Antibody substitutions against 6-O-methylguanine-DNA methyltransferase

The target is 6-O-methylguanine-DNA methyltransferase from Debaryomycetaceae: MRLTDESKAFHFGVYSIVFQIPYGKVTSYGHIAYLLNKPQNSRQVGSSLKHCSFIISQLNENLDPSNSDWLNVNELPWWRVVSSSGKISPREANGQYIQRDKLLQENVAVSEGHMVDMDEYGWFPEDINY

The starting antibody Fv, numbered sequentially along each chain: VH: QVQLKQSDAELVKPGASVKISCKASGYNFTMYLLHWVKQKPEQGLDWIGYIIPNSRKAKYNEKFKDKVTLTADKSSSTASMHLNSLTSEDSAVYFCKRDEYGISYWGQGTTLTVSS VL: DILMTQSHKFMSTSVGDRVSITCKASQDIEDVLAWYQQKPGRSPKVLIYSASTRHTGVPDRFTGSGSGTDFTLTISNVQSEDLTDYFCQQLFILEDTFGVGTKLELK

Computed backbone of the complex, before any changes:
Amino acid sequence: MRLTDESKAFHFGVYSIVFQIPYGKVTSYGHIAYLLNKPQNSRQVGSSLKHCSFIISQLNENLDPSNSDWLNVNELPWWRVVSSSGKISPREANGQYIQRDKLLQENVAVSEGHMVDMDEYGWFPEDINY
Amino acid sequence: QVQLKQSDAELVKPGASVKISCKASGYNFTMYLLHWVKQKPEQGLDWIGYIIPNSRKAKYNEKFKDKVTLTADKSSSTASMHLNSLTSEDSAVYFCKRDEYGISYWGQGTTLTVSS
Amino acid sequence: DILMTQSHKFMSTSVGDRVSITCKASQDIEDVLAWYQQKPGRSPKVLIYSASTRHTGVPDRFTGSGSGTDFTLTISNVQSEDLTDYFCQQLFILEDTFGVGTKLELK
Repeated sequence: MRLTDESKAFHFGVYSIVFQIPYGKVTSYGHIAYLLNKPQNSRQVGSSLKHCSFIISQLNENLDPSNSDWLNVNELPWWRVVSSSGKISPREANGQYIQRDKLLQENVAVSEGHMVDMDEYGWFPEDINY
Repeated sequence: QVQLKQSDAELVKPGASVKISCKASGYNFTMYLLHWVKQKPEQGLDWIGYIIPNSRKAKYNEKFKDKVTLTADKSSSTASMHLNSLTSEDSAVYFCKRDEYGISYWGQGTTLTVSS
Repeated sequence: DILMTQSHKFMSTSVGDRVSITCKASQDIEDVLAWYQQKPGRSPKVLIYSASTRHTGVPDRFTGSGSGTDFTLTISNVQSEDLTDYFCQQLFILEDTFGVGTKLELK
């Protein structure tokens, strides 16, 4: 499946922003979309993160790891992205518990309702360089 | 089996401080929050706060933030609650608890009696 | 804060009766609610978790129902050992809150 240049630019922006989420902080799909100037595209941010291995492999085509545009999917902190209410996205199998465990390792508490306190752990910059 | 073993009942005088401990076994102590709850006779349960055992970072109910300090020791799998400046209003049963998959595992409770 | 309200502090019943205890949350907590039984001098015992799932070893005369804001614990065929305290707890957010409890008494 081939990505368009416009789609590639969107996905690269998503991953660039996600790499900048500080350790021990979270942000929302909607806020990432806002930072990209595409505030109606929060679902597409979610899809970008869901399919990040495939998409990053295509973004990295013809790049070597020394290139500043090369993305290391293994270091992408996808677990730092939740809904605007702080809800961890539903996932197949035990995926919500995988995200919970990664967040707890960064000292971000997660409730039994799979909620993160966005007032305490939220990261919501007004703009960002990517 | 998940177990939370709390320290013995305490009888203390007003103005003193006390430490109530909760020793965990049967699970990975650092992978779950530990909560503390206060229960007075004939009254409901009050949530005191939780601690993240790995970082020892705690979150407190505003009502208790000046009364209580929560600590955790990973090497002994033990969480502790320190209460200061005790008054008769602090007389209660105190529980530690841990949640997993919607189920709470409770310690047996520690009775604190503050009496002059 | 999510306030949990149990409207009846006391309820009178007879052995063999059916009784329902209600709990209302001040906001939507989905189904992330537990019901407890507590006998004097003991720790709370989980009866129901996730609003309607009976904990292992709990008799099937205990039934939980509801979601969102309105929840019910129903005890069918009340037994003498059931005449004790019951309360709800939300676990939806980390700041745990509890209903004040309902004491079942013999009529």

All structures and effects on binding here are computed predictions, not measurements.

1. What is the binding outcome of VH R56G together with VL L94T? Predicted binding improves. VH position 56, in CDR-H2, makes no steady target contact as either residue. In CDR-L3, VL L94 lies against target A109, V110 and S111, and the smaller, more polar threonine keeps A109 and S111. Threonine may suit this loop better, or glycine may relax CDR-H2, but the two effects cannot be separated. Both substitutions enter the baseline, the best design so far.

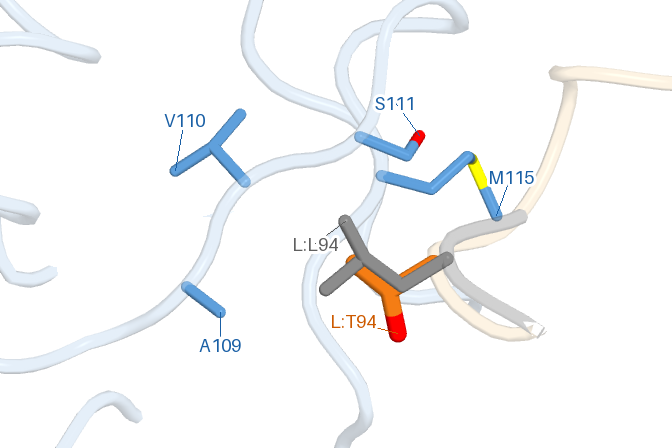
VL L94T near target A109, V110, S111 and M115, with the old side chain gray, the new one orange and the target's residues blue. Throughout, dashed lines are the polar contacts of just the one model drawn; a bond that most other predictions lack is treated as absent in the text.

2. Can you tell me how binding shifts, if at all, with VL I93S? It shows no real shift in the prediction. Isoleucine and serine both only graze target S111, which suggests that this CDR-L3 side chain contributes little. The baseline keeps isoleucine.

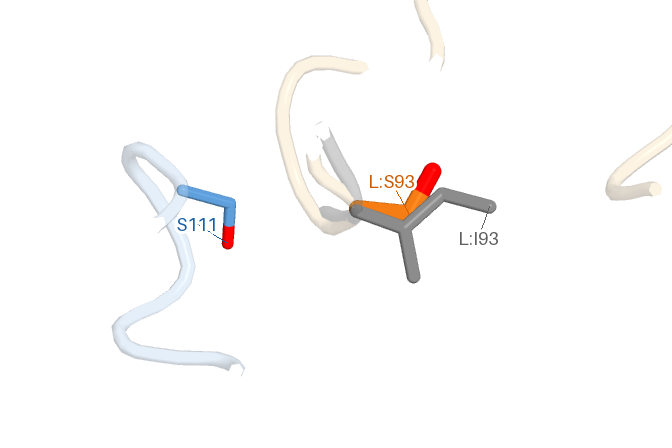
VL I93S beside target S111.

3. How does the VH S55A variant fare against the baseline? It is predicted to fare better. The CDR-H2 serine hydrogen-bonds to target N107 and rests against it. Alanine gives up the bond but keeps the contact, while neighbouring VH N54 gains a hydrogen bond to the backbone of target Q105. The hydroxyl seems dispensable, and removing it may let the loop settle more favorably. Alanine is carried forward.

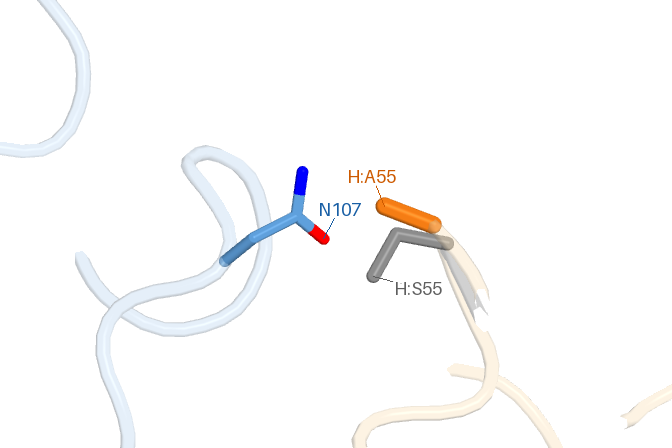
VH S55A beside target N107.

4. How would you characterise the outcome of VL L33V? Predicted binding is essentially unchanged. Neither side chain at this CDR-L1 position makes steady contact with the target. The bond from VH N54 to target Q105 disappears, so that bond alone may count for little. Leucine stays.

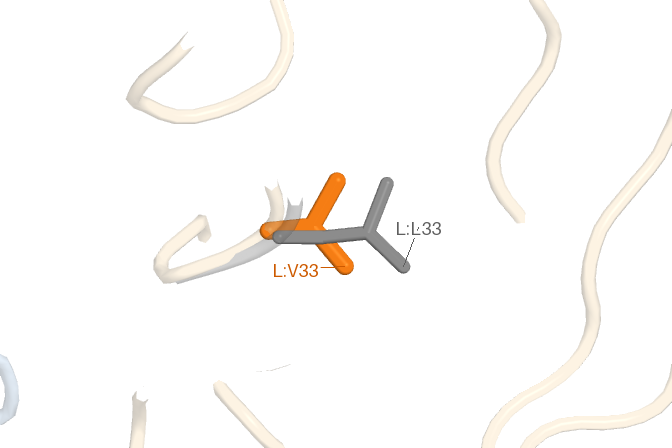
VL L33V, with no target residue close enough to be drawn.

5. Does binding shift with VL D96E? It shifts upward in the model. The CDR-L3 aspartate has no steady target contact, whereas the longer glutamate just reaches target E112. VH D99 also comes close to the like charge of E112, and VL T94 loses its contact with target A109. These changes do not explain the gain, since acids near one another would ordinarily repel. Glutamate joins the baseline.

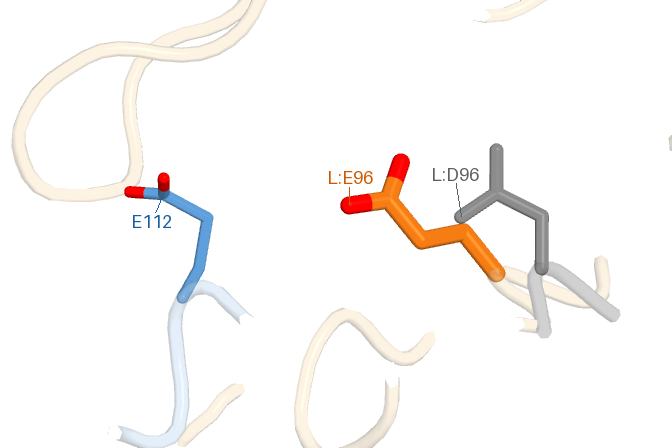
VL D96E near target E112.

6. How does a variant with VL L91D and VL I93A compare? It is predicted to fare far worse. At VL 91, both residues lie against target E112 and form backbone hydrogen bonds with E112 and G113. Alanine at VL 93 skims target S111, as isoleucine does. Elsewhere, VL T94 gains contact with target A109 and V110, and the close approach of VH D99 to E112 is lost. Since serine is tolerated at VL 93, the likelier cause is replacing a hydrophobic leucine with an acid pressed against E112, though L91D is not tested alone. Neither substitution is kept.

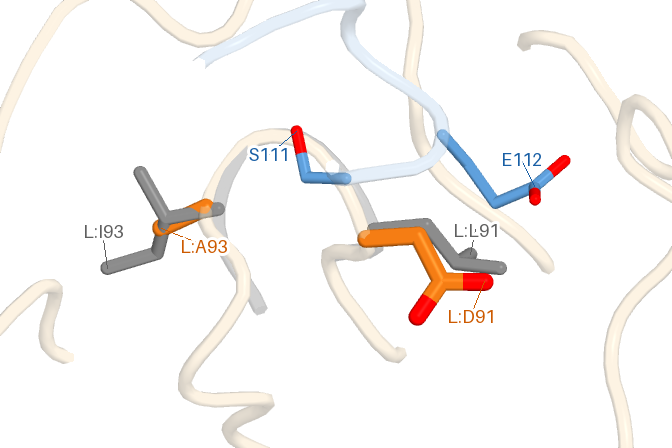
VL L91D and VL I93A near target S111 and E112.

7. What comes of pairing VH M31K with VH Y101R? Predicted binding stays about the same. In CDR-H1, lysine keeps the backbone hydrogen bond to target R100 but loses methionine's packing on target D101 and Q105. In CDR-H3, arginine preserves tyrosine's contact with target Y97 and its backbone bond to E112, and adds a hydrogen bond to target N94. Gain and loss may cancel, or both may be minor. The baseline stands.

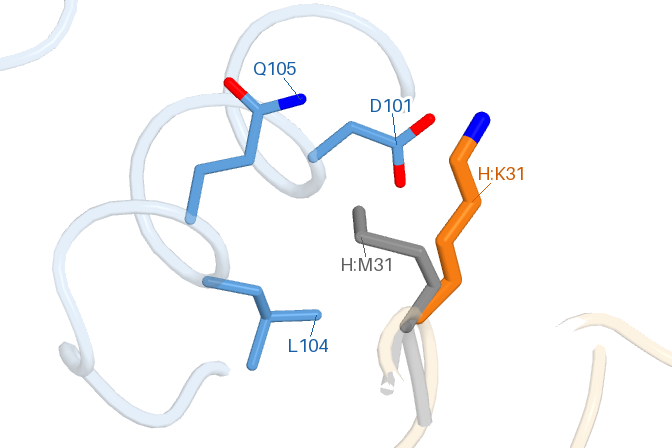
VH M31K near target D101, L104 and Q105.

8. Which way, if any, does binding move with VH A55P? The prediction moves downward. Proline touches target N107 as alanine does, and VH I52 gains contact with target L104. However, VH N54 loses the hydrogen bond that it makes to N107 in the current baseline. Proline restricts the backbone and lacks an amide hydrogen, so it may disturb this CDR-H2 turn. Alanine remains.

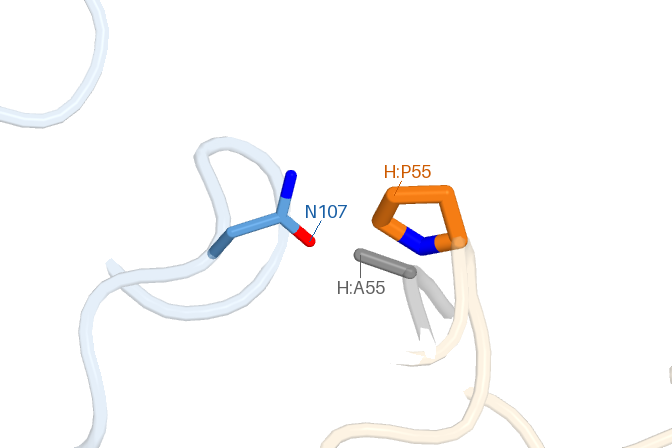
VH A55P beside target N107.

9. Could you say briefly how VH Y32S fares? It fares about equally in the model. The CDR-H1 tyrosine only brushes target R100, and serine makes no steady contact. The backbone bond from VH M31 to R100 also goes, suggesting that this edge of the interface is forgiving. Tyrosine is retained.

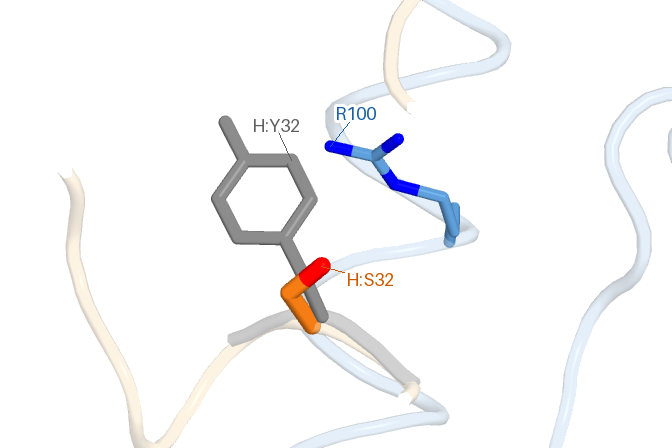
VH Y32S near target R100.

10. What is the outcome of VL E30D with VL I93V? Computed binding is much as before. The shorter acid in CDR-L1 still forms a salt bridge with target K87, whose flexible side chain can plausibly meet either length. Valine, like isoleucine, makes only glancing contact with target S111. Neither substitution is adopted.

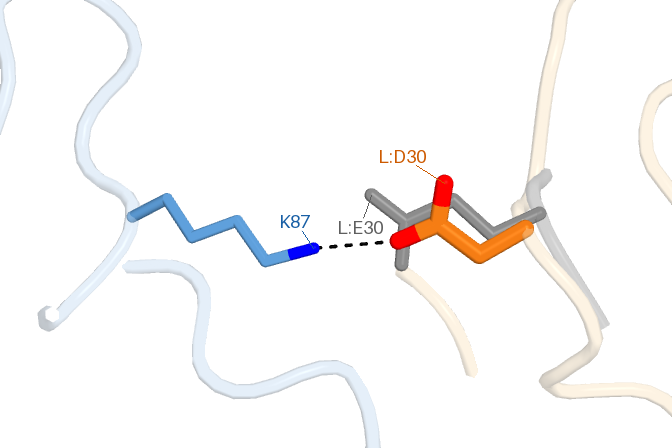
VL E30D beside target K87.

11. Is there any shift with VH I52L? No real shift is predicted. Both isomers pack on target N107 and A109, and with leucine VH A55 gains a backbone hydrogen bond to N107. Similar hydrophobic bulk appears to serve this CDR-H2 site regardless of branching. The baseline keeps isoleucine.

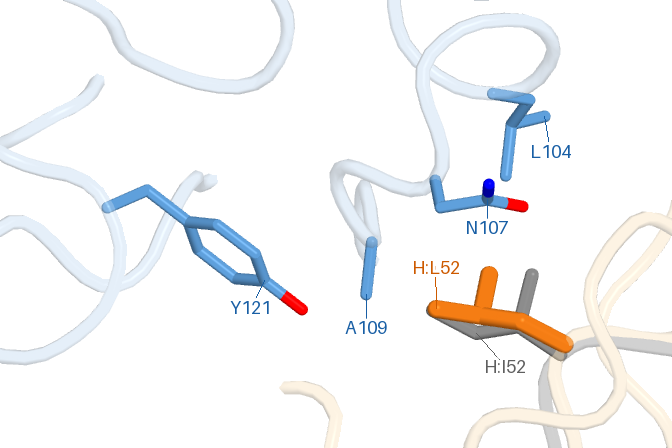
VH I52L among target L104, N107, A109 and Y121.

12. How does VH L33N measure up to the baseline? It is predicted to fare worse. The CDR-H1 leucine packs on target A109, while asparagine only grazes L104, A109 and V110. VH M31 also loses contact with target Q105. A polar amide probably fits poorly against these nonpolar side chains, which offer it no hydrogen-bond partner. Leucine stays.

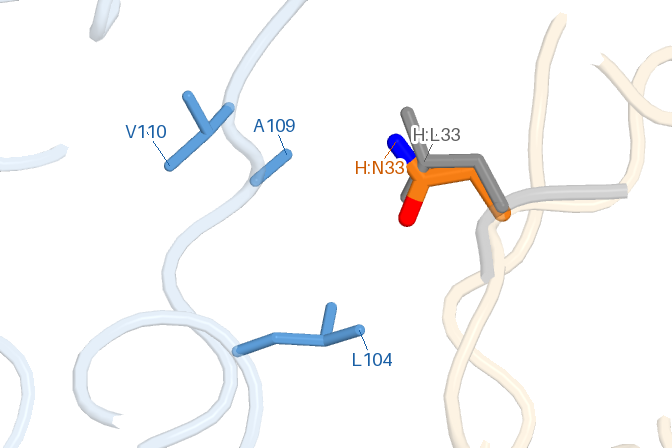
VH L33N near target L104, A109 and V110.

13. What is the effect of VH Y50L plus VH E100K? Predicted binding is about unchanged. Leucine in CDR-H2 loses tyrosine's contact with target A109, and the salt bridge from VH K57 to target E120 is lost too. Lysine in CDR-H3 might be expected to attract target E112, but it hardly touches it, like the glutamate it replaces. Any opposing effects are hidden by the pairing, and neither substitution is kept.

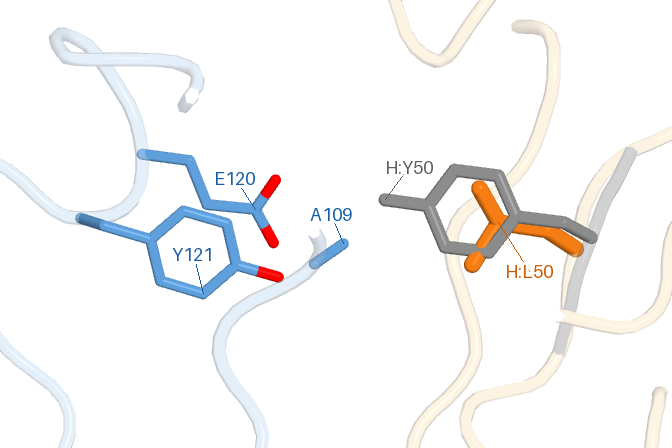
VH Y50L near target A109, E120 and Y121.

14. Does binding shift with VH Y50V and VH Y101G? It holds roughly level in the prediction. Valine makes no steady contact where tyrosine meets target A109. Glycine loses the packing on target Y97 but keeps the backbone bond to E112, and VH D99 no longer crowds the charge of E112. Neither ring appears essential, although eased repulsion could mask a loss. The baseline is unchanged.

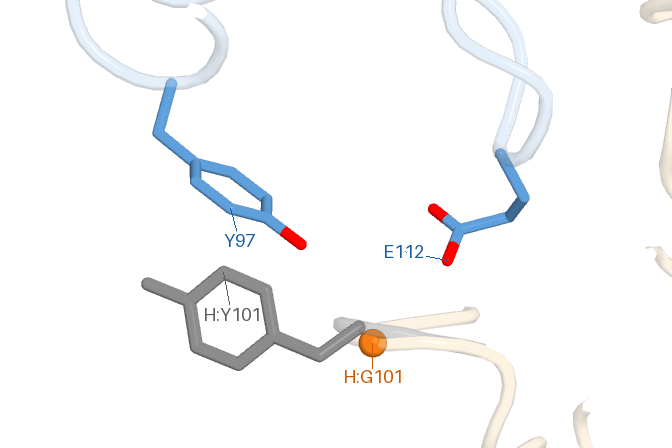
VH Y101G near target Y97 and E112.

The best design overall is variant 5, carrying VH S55A, VH R56G, VL L94T and VL D96E. It is predicted to bind far better than the start, with a confidently modelled interface.

Its sequence: VH: QVQLKQSDAELVKPGASVKISCKASGYNFTMYLLHWVKQKPEQGLDWIGYIIPNAGKAKYNEKFKDKVTLTADKSSSTASMHLNSLTSEDSAVYFCKRDEYGISYWGQGTTLTVSS VL: DILMTQSHKFMSTSVGDRVSITCKASQDIEDVLAWYQQKPGRSPKVLIYSASTRHTGVPDRFTGSGSGTDFTLTISNVQSEDLTDYFCQQLFITEETFGVGTKLELK

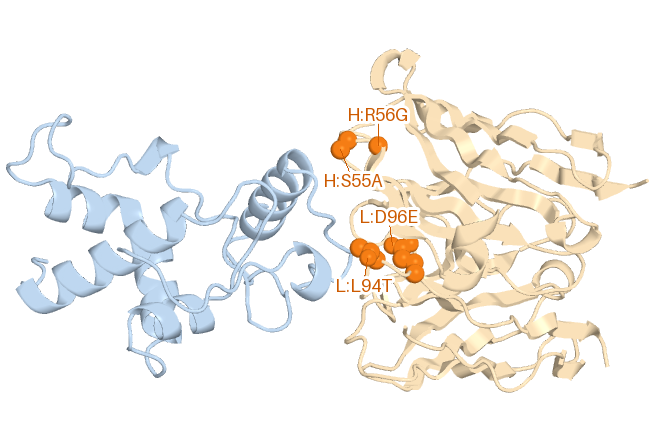
The final complex, with the target pale blue, the binder pale orange and the side chains that differ from the start as orange spheres.

What does this target want from a binder? The predictions favor a close fit along its loop from N107 to M115. Backbone hydrogen bonds run from VL L91 to target E112 and G113, from VH Y101 and G102 to E112, and from VL F92 to S111. The favored side chains are leucine at VH 33 against target A109, probably leucine at VL 91, either isoleucine or leucine at VH 52, and alanine at VH 55 against target N107. Glutamate is preferred at VL 96 for unclear reasons, while VH G56 and VL T94 are supported only as a pair.

Around this core, an acid at VL 30 meets target K87, and VH K57 and K59 meet the acidic patch at target D117 and E120, though neither lysine is itself substituted. VL 93 and VH 32, 50 and 101 appear tolerant. The predictions argue against asparagine at VH 33, proline at VH 55 and, by inference from a double substitution, an acid at VL 91.